# Side-chain recognition between a nanobody and PA3033

The target was the glutaredoxin-like domain-containing protein PA3033 from Actinomycetota, possibly a single domain of it: MLRRRPRPSSVVLLTRAGCTLCAAAEPVVARAAADAGVPLEVRDVDADPADRARWTDKVPVVLLDGVEHAYWQVDERVLRRALRV

The starting binder was a nanobody: QVQLQESGGGLVQSGGSLRLSCAASRNVSSIYLMGWYRQAPGNQRELVASIFDNGYIYYVDSVKGRFTISRDIAENTVYLQMNSLNPEDTAVYYCKGVILIGGKPIPYWGKGTQVTVSS

The two are predicted to dock like this:
Amino acid sequence: MLRRRPRPSSVVLLTRAGCTLCAAAEPVVARAAADAGVPLEVRDVDADPADRARWTDKVPVVLLDGVEHAYWQVDERVLRRALRV
Amino acid sequence: QVQLQESGGGLVQSGGSLRLSCAASRNVSSIYLMGWYRQAPGNQRELVASIFDNGYIYYVDSVKGRFTISRDIAENTVYLQMNSLNPEDTAVYYCKGVILIGGKPIPYWGKGTQVTVSS
Repeated sequence: MLRRRPRPSSVVLLTRAGCTLCAAAEPVVARAAADAGVPLEVRDVDADPADRARWTDKVPVVLLDGVEHAYWQVDERVLRRALRV
Repeated sequence: QVQLQESGGGLVQSGGSLRLSCAASRNVSSIYLMGWYRQAPGNQRELVASIFDNGYIYYVDSVKGRFTISRDIAENTVYLQMNSLNPEDTAVYYCKGVILIGGKPIPYWGKGTQVTVSS
């Protein structure tokens, strides 16, 4: 299989307590990561001032290898394609 | 190669419980993701529950509050406690384990164990 960019090796989901969009995104992201066999971290955006400064208006945010893949609404088909699932 | 061995399936009445186990055939401290999938006739195989090596756990909505995934790291074994079973849980249940080889995720599957829930 030839690819123009490497398969992601990590998934981070940035969330905030009480966020309805975050609750909706989490199962989508978690099952895609599990199916792909890619490590997953669910992280509170407010726990790190740098994350809060950068992402507070965008949660939920999906980062693949630290790079923004999606925010607010997470399309499962698109995410699974990015994870090569 | 790694082989996964499921046990604990069977026939149970609606409302009953079963505990599934899945053990790796050899000492593989490198299995970092384990989980359970199920497949009913005519359906695609679906993820039921998974547990990552950082402790994060996923459950599909239909089993939340009824099923519990856990693992024994020392025994390289994953369990699925299934409570309050109903006929819609009837399926072949497959254990999955993922090992990183050269940084690539390589999945290994068990043979499957039948769970049948009678009404």

The starting site comprised a target helix bearing E26 to D35, a loop containing G37 and P39, and a strand bearing L40 and V42. The nanobody's CDR2 lay across helix and strand, while CDR1 and CDR3 met the loop. From its framework, Y37 hydrogen-bonded to target D35 and L47 rested against target R31. Numbering is sequential along each chain and follows no antibody scheme.

All structures, and every gain, loss or lack of change, were computed rather than measured. Each variant was made from, and compared with, the best design up to that point, called the baseline.

## 1. Y58->Q

Binder Y58, in CDR2, lay against P27, A30 and R31 of the target helix. The modelled interaction got weaker with glutamine. The nanobody adopted a different pose, with Q58 against target R52 and T56, suggesting that a flexible amide could not hold the helix as the broad ring had.

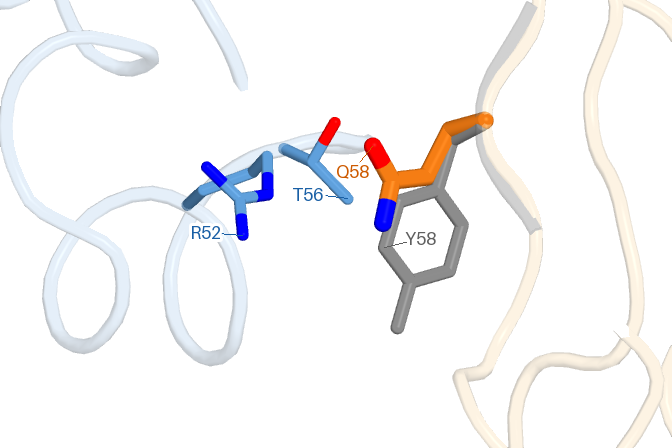
Y58->Q near target R52 and T56, with the old binder laid onto the new pose (old side chain gray, new orange, target residues blue). These views use one predicted model apiece and draw its polar contacts as dashes; a bond that most other predictions lack is treated as absent in the text.

## 2. L33->V

In CDR1, binder L33 touched target A34 and G37, where helix gives way to loop. Valine was predicted to destabilize the complex greatly, and no reliable pose emerged. It is hydrophobic like leucine but one carbon shorter, so insufficient reach was a plausible cause.

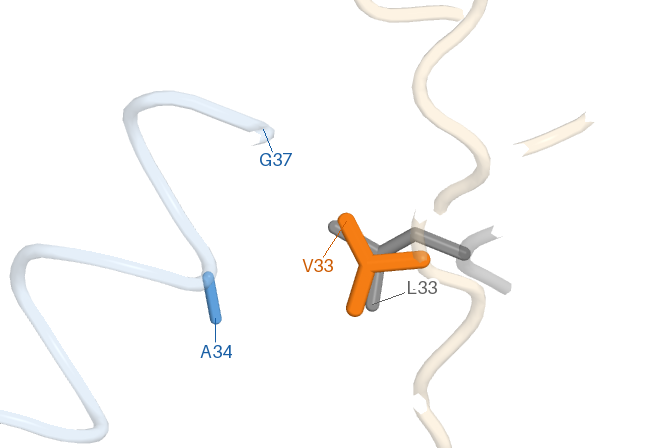
L33->V beside target A34 and G37.

## 3. Y56->N

Binder Y56, in CDR2, hydrogen-bonded to target E26 and lay against E26, A30, L40 and V42. With asparagine, the modelled interaction became much weaker. The binder docked differently, bringing N56 to target R16. The small amide probably could not span helix and strand.

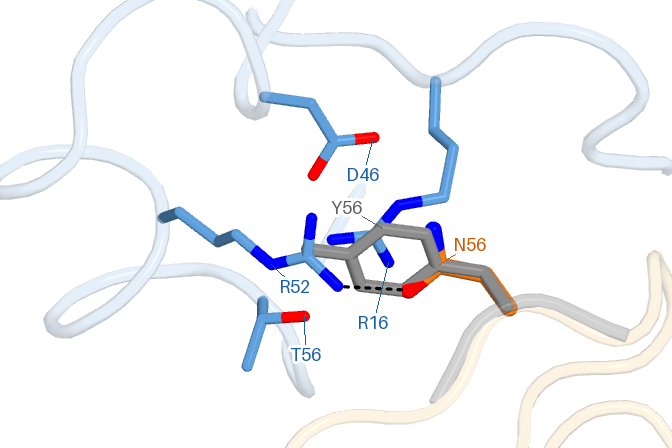
Y56->N with target R16, D46, R52 and T56, the old binder overlaid on the new pose.

## 4. V28->I

Binder V28, in CDR1, had no persistent contact with the target. The replacement was predicted to destabilize the complex. Isoleucine made no lasting contact either, so the contacts did not explain the result.

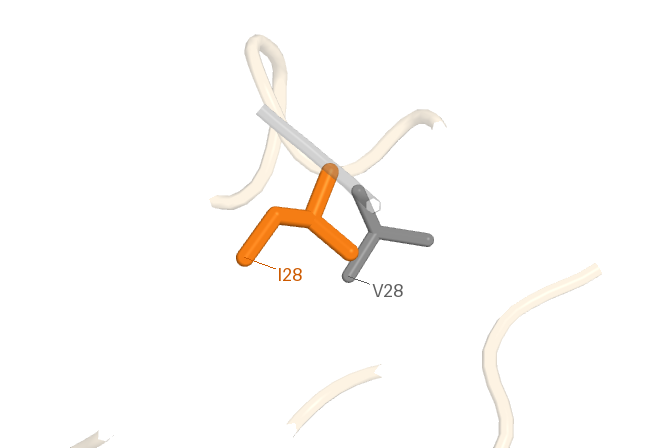
V28->I, with no target residue close enough to be drawn.

## 5. Y32->I + F52->W + P105->Y

Binder Y32 (CDR1) hydrogen-bonded to the target G37 backbone and touched G37 and P39. Binder F52 (CDR2) covered target A33, A34, P39 and L40, and P105 (CDR3) touched target G37. The modelled interaction weakened sharply, leaving no dependable pose. Tryptophan may have crowded its site, but the effects could not be separated.

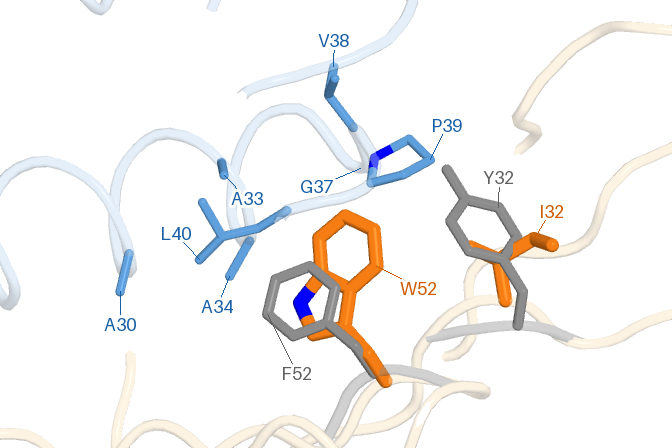
F52->W and Y32->I laid onto the earlier pose, near target A33, A34, G37, P39 and L40.

## 6. N54->Q + Y58->N + V98->L

In CDR2, N54 hydrogen-bonded to the target L40 backbone and Y58 covered the helix, while V98 of CDR3 touched target G37. A large destabilization was predicted. In a different pose, Q54 met target G18, N58 hydrogen-bonded to target R52 and T56, and L98 met target W72. Losing the Y58 ring may have contributed, as in variant 1.

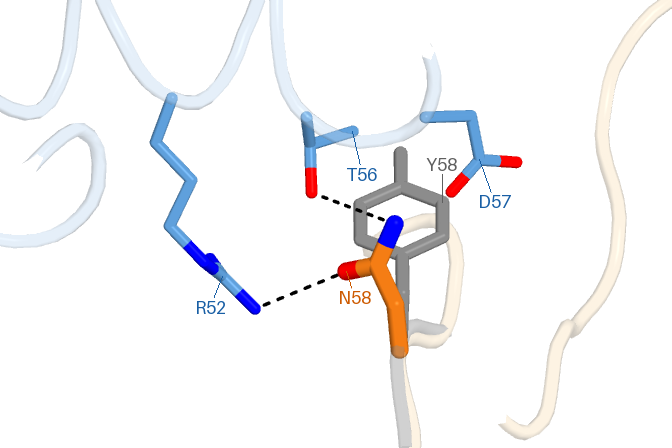
Y58->N with target R52, T56 and D57, the old binder overlaid on the new pose.

## 7. P105->R

Binder P105 rested against G37 in the target loop. Arginine left the modelled interaction essentially unchanged and was not carried forward.

R105 hydrogen-bonded to the target G37 backbone and touched V38 and P39. Other contacts appeared, including binder M34 with target G37, but binder Y32, L33 and Y56 lost touch with target P39, A34 and A30, respectively. The gains and losses may have cancelled.

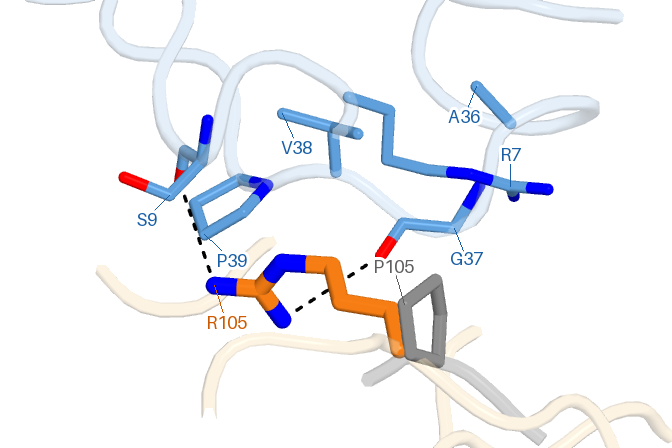
P105->R beside target R7, G37, V38 and P39.

## 8. S30->K + Y32->A + F52->Y

Binder S30, in CDR1, had no steady partner, whereas Y32 lay on the target loop and F52 sat between helix and strand. Together the replacements were predicted to destabilize the complex severely. No pose could be assigned with confidence. Removing one ring or adding a hydroxyl to the other could have spoiled the fit, though neither was isolated here.

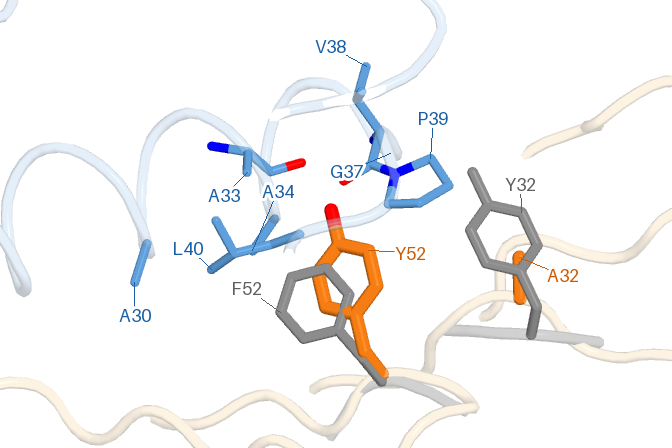
F52->Y and Y32->A laid onto the earlier pose, near target A33, A34, G37, P39 and L40.

## 9. F52->N

The ring of binder F52 occupied a nonpolar patch formed by target A33, A34, P39 and L40. Asparagine made the modelled interaction far weaker. The pose shifted, N52 only grazed target R16, and binder N54 lost its bond to the target L40 backbone. Packing of binder L47 against target R31 and of Y56 against target E26 also went, suggesting that the ring had positioned the surrounding interface.

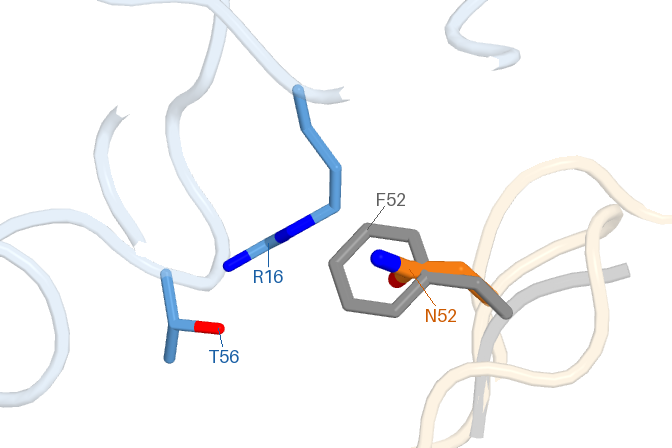
F52->N with target R16 and T56, the old binder overlaid on the new pose.

## 10. Y56->K

Binder Y56 joined a hydrogen bond to acidic target E26 with packing against A30, L40 and V42. Lysine was predicted to destabilize the complex. Although it could in principle have paired with E26, it formed a salt bridge with target D46 and touched R16 in another pose. Positive charge apparently could not substitute for the phenolic ring.

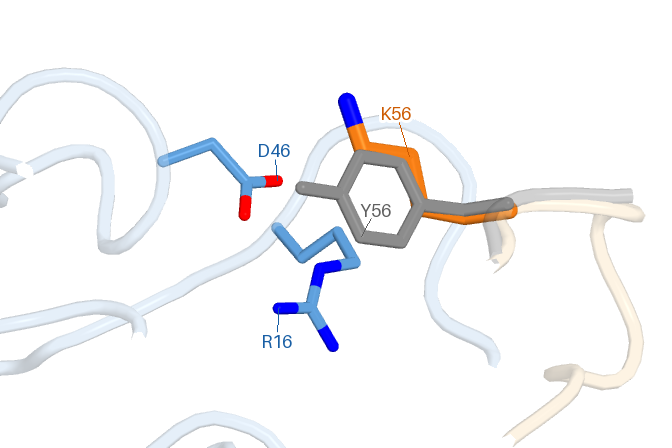
Y56->K with target R16 and D46, the old binder overlaid on the new pose.

## 11. Y56->F

This replacement kept the ring of binder Y56 and removed the hydroxyl, the group suited to bonding with target E26. The modelled interaction got much weaker, and the nanobody had no well-defined placement. The hydrogen bond therefore seemed important, with aromatic packing alone insufficient.

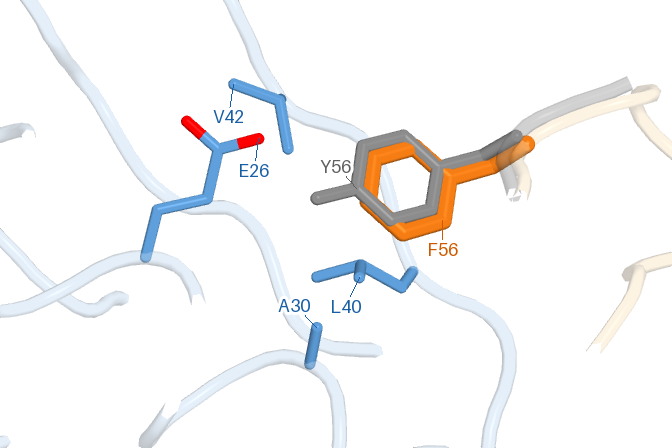
Y56->F laid onto the earlier pose, near target E26, A30, L40 and V42.

## 12. Y32->M

Binder Y32 touched target G37 and P39 and hydrogen-bonded to the G37 backbone. Methionine was predicted to stabilize the complex, and this variant replaced the starting design as the baseline.

M32 kept only the P39 contact, while binder L33 lost its packing against target A34 and P105 loosened from target G37. A flexible side chain may have suited the loop better, but the contacts alone did not explain the gain.

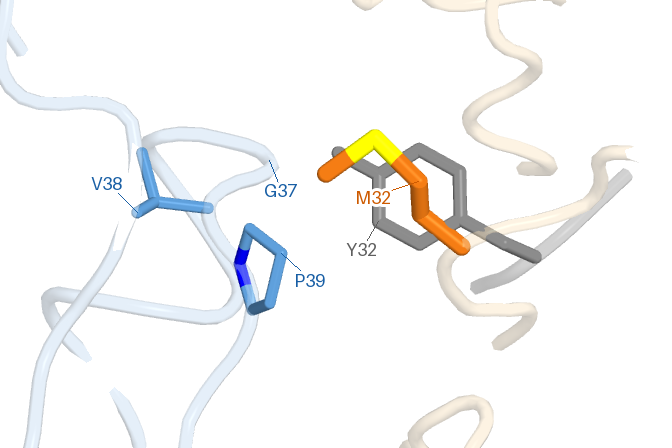
Y32->M beside target G37, V38 and P39.

## 13. S50->Y + Y58->F + P105->I

Binder S50, in CDR2, brushed target A34, Y58 covered target P27, A30 and R31, and P105 now only grazed target R7 and G37. The modelled interaction was far weaker than in the baseline, with no trustworthy pose. Tyrosine at position 50 may have been too bulky beside the helix, although the other replacements could also have been responsible.

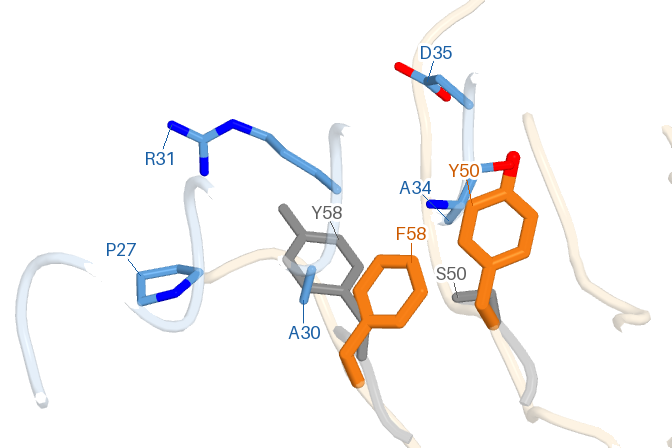
Y58->F and S50->Y laid onto the earlier pose, near target P27, A30, R31, A34 and D35.

## 14. L33->G + F52->D + Y58->Q

Binder L33 touched target G37, F52 covered the nonpolar patch, and Y58 lay along the helix. This combination was predicted to destabilize the complex greatly, and no reliable arrangement was found. The likely reason was the combined loss of packing surface, perhaps compounded by a carboxylate facing nonpolar residues.

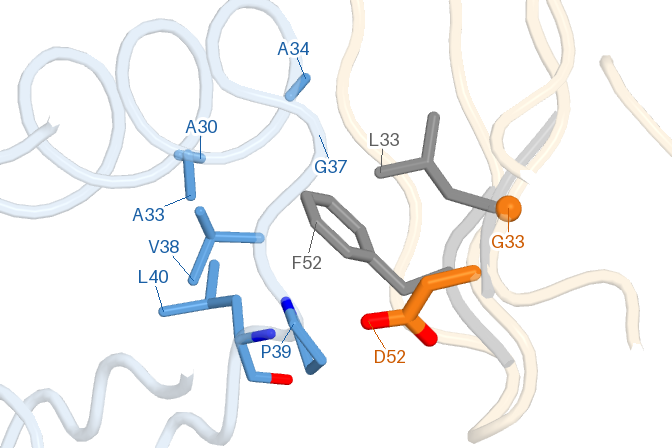
F52->D and L33->G laid onto the earlier pose, near target A33, A34, G37, P39 and L40.

## 15. S50->R

Binder S50 made only marginal contact with target A34. With arginine, the modelled interaction weakened drastically and the pose became uncertain. As variant 13 had also suggested, there was probably little room for a large side chain here.

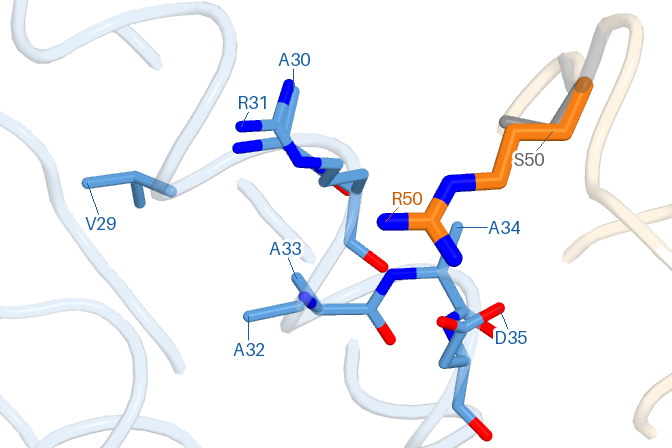
S50->R laid onto the earlier pose, beside target residues V29 to D35.

## 16. L33->I

In the baseline, binder L33 rested against target G37. The modelled interaction got stronger with isoleucine, which joined M32 in the new baseline. I33 retained G37 and also reached target V38. Since valine shares its branching near the backbone yet had fared poorly, the benefit probably required both that shape and the size of leucine.

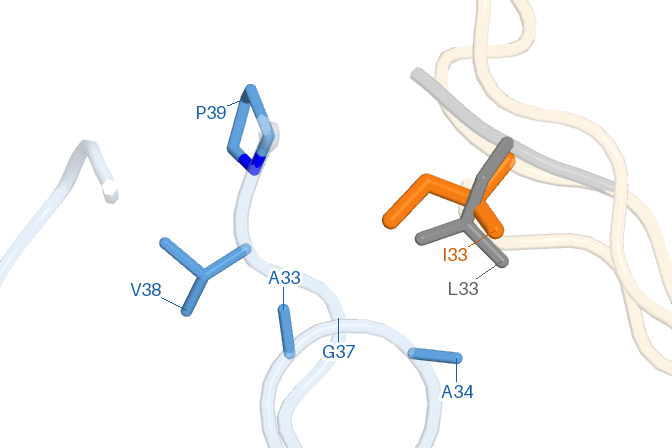
L33->I beside target A34, G37, V38 and P39.

## 17. I99->L + K104->R + I106->P

None of these CDR3 residues had been in steady contact with the target. Their joint replacement was predicted to stabilize the complex, and all were carried into the baseline.

R104 hydrogen-bonded through its backbone to target R7, lay against R7 and V38, and bonded to the backbones of target P8 and L83, despite the nearby positive charge of R7. The backbone of binder G103 also bonded to R7. Binder I33 and L100 took up contact with target P39 as M32 left it.

Arginine's ability to donate hydrogen bonds in several directions plausibly helped extend the interface. L99 and P106 made no lasting target contact but may have shaped CDR3, so no single replacement could be credited.

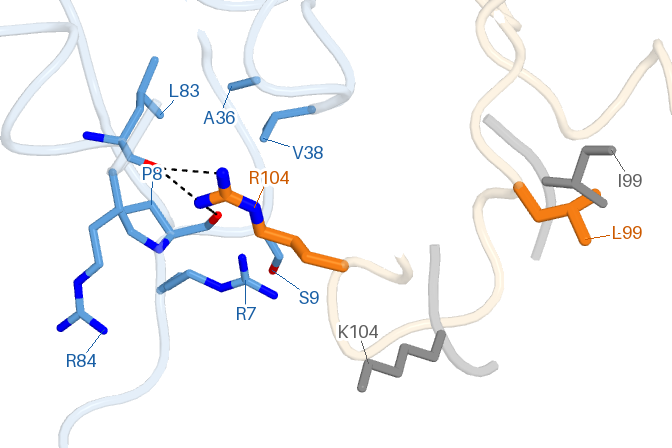
K104->R and I99->L with target R7, P8, V38 and L83, the old binder overlaid on the new pose.

## 18. F52->Y

Binder F52 still covered target A33, A34, P39 and L40. Adding a hydroxyl made the modelled interaction much weaker, and phenylalanine was retained. Y52 hydrogen-bonded to the target A34 backbone and kept P39 and L40, but the pose shifted. Binder I33 lost target V38 and P39, and L100 also lost P39. Accommodating the hydroxyl apparently cost more packing than its bond repaid.

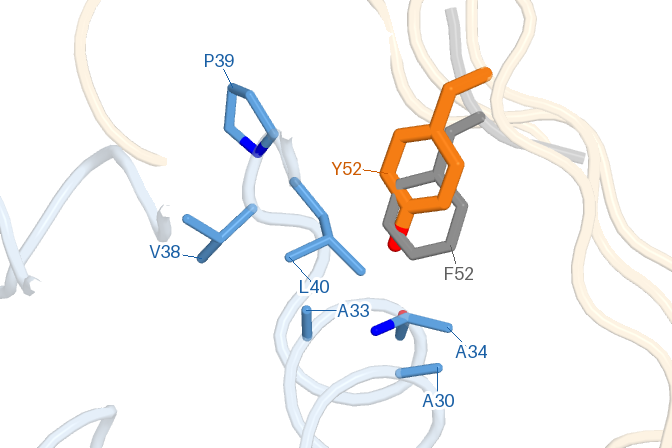
F52->Y beside target A33, A34, V38, P39 and L40.

## The final design and the target's preferences

The best design was variant 17, carrying Y32->M + L33->I + I99->L + K104->R + I106->P. Its modelled interaction was far stronger than that of the starting design, and its interface was predicted with confidence.

Its sequence was: QVQLQESGGGLVQSGGSLRLSCAASRNVSSIMIMGWYRQAPGNQRELVASIFDNGYIYYVDSVKGRFTISRDIAENTVYLQMNSLNPEDTAVYYCKGVLLIGGRPPPYWGKGTQVTVSS

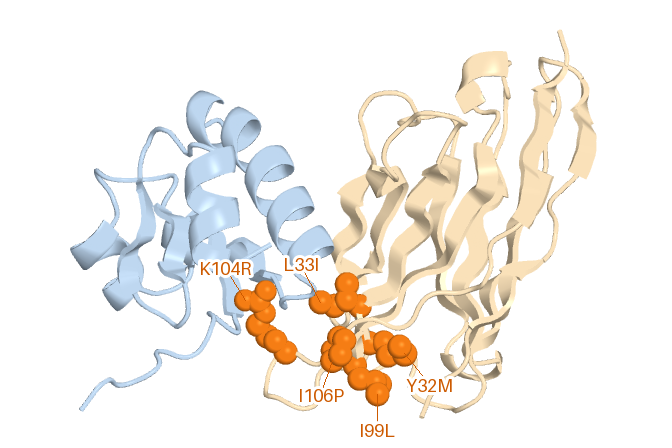
The whole final complex, with the target pale blue, the binder pale orange and the side chains that differ from the start as orange spheres.

The predictions favored an intact aromatic core in CDR2: phenylalanine at binder position 52 on the nonpolar patch, tyrosine at 56 bonding to target E26, and tyrosine at 58 along the helix. Around it, the best design kept hydrogen bonds from binder N54 to the target L40 backbone and from binder Y37 and K96 to target D35, although these were not tested individually.

Near the target's G37 to P39 loop, the models preferred methionine at binder position 32 and isoleucine at 33. They also favored L99, R104 and P106 as a set in CDR3, with the arginine reaching the target backbone at P8 and L83.

The predictions argued against asparagine or even an added hydroxyl at binder position 52, loss of the hydroxyl or ring at 56, and an amide at 58. They also disfavored a shorter side chain at 33, a bulky one at 50 and isoleucine at 28. Overall, they rewarded refinement of CDR1 and CDR3 around an undisturbed CDR2.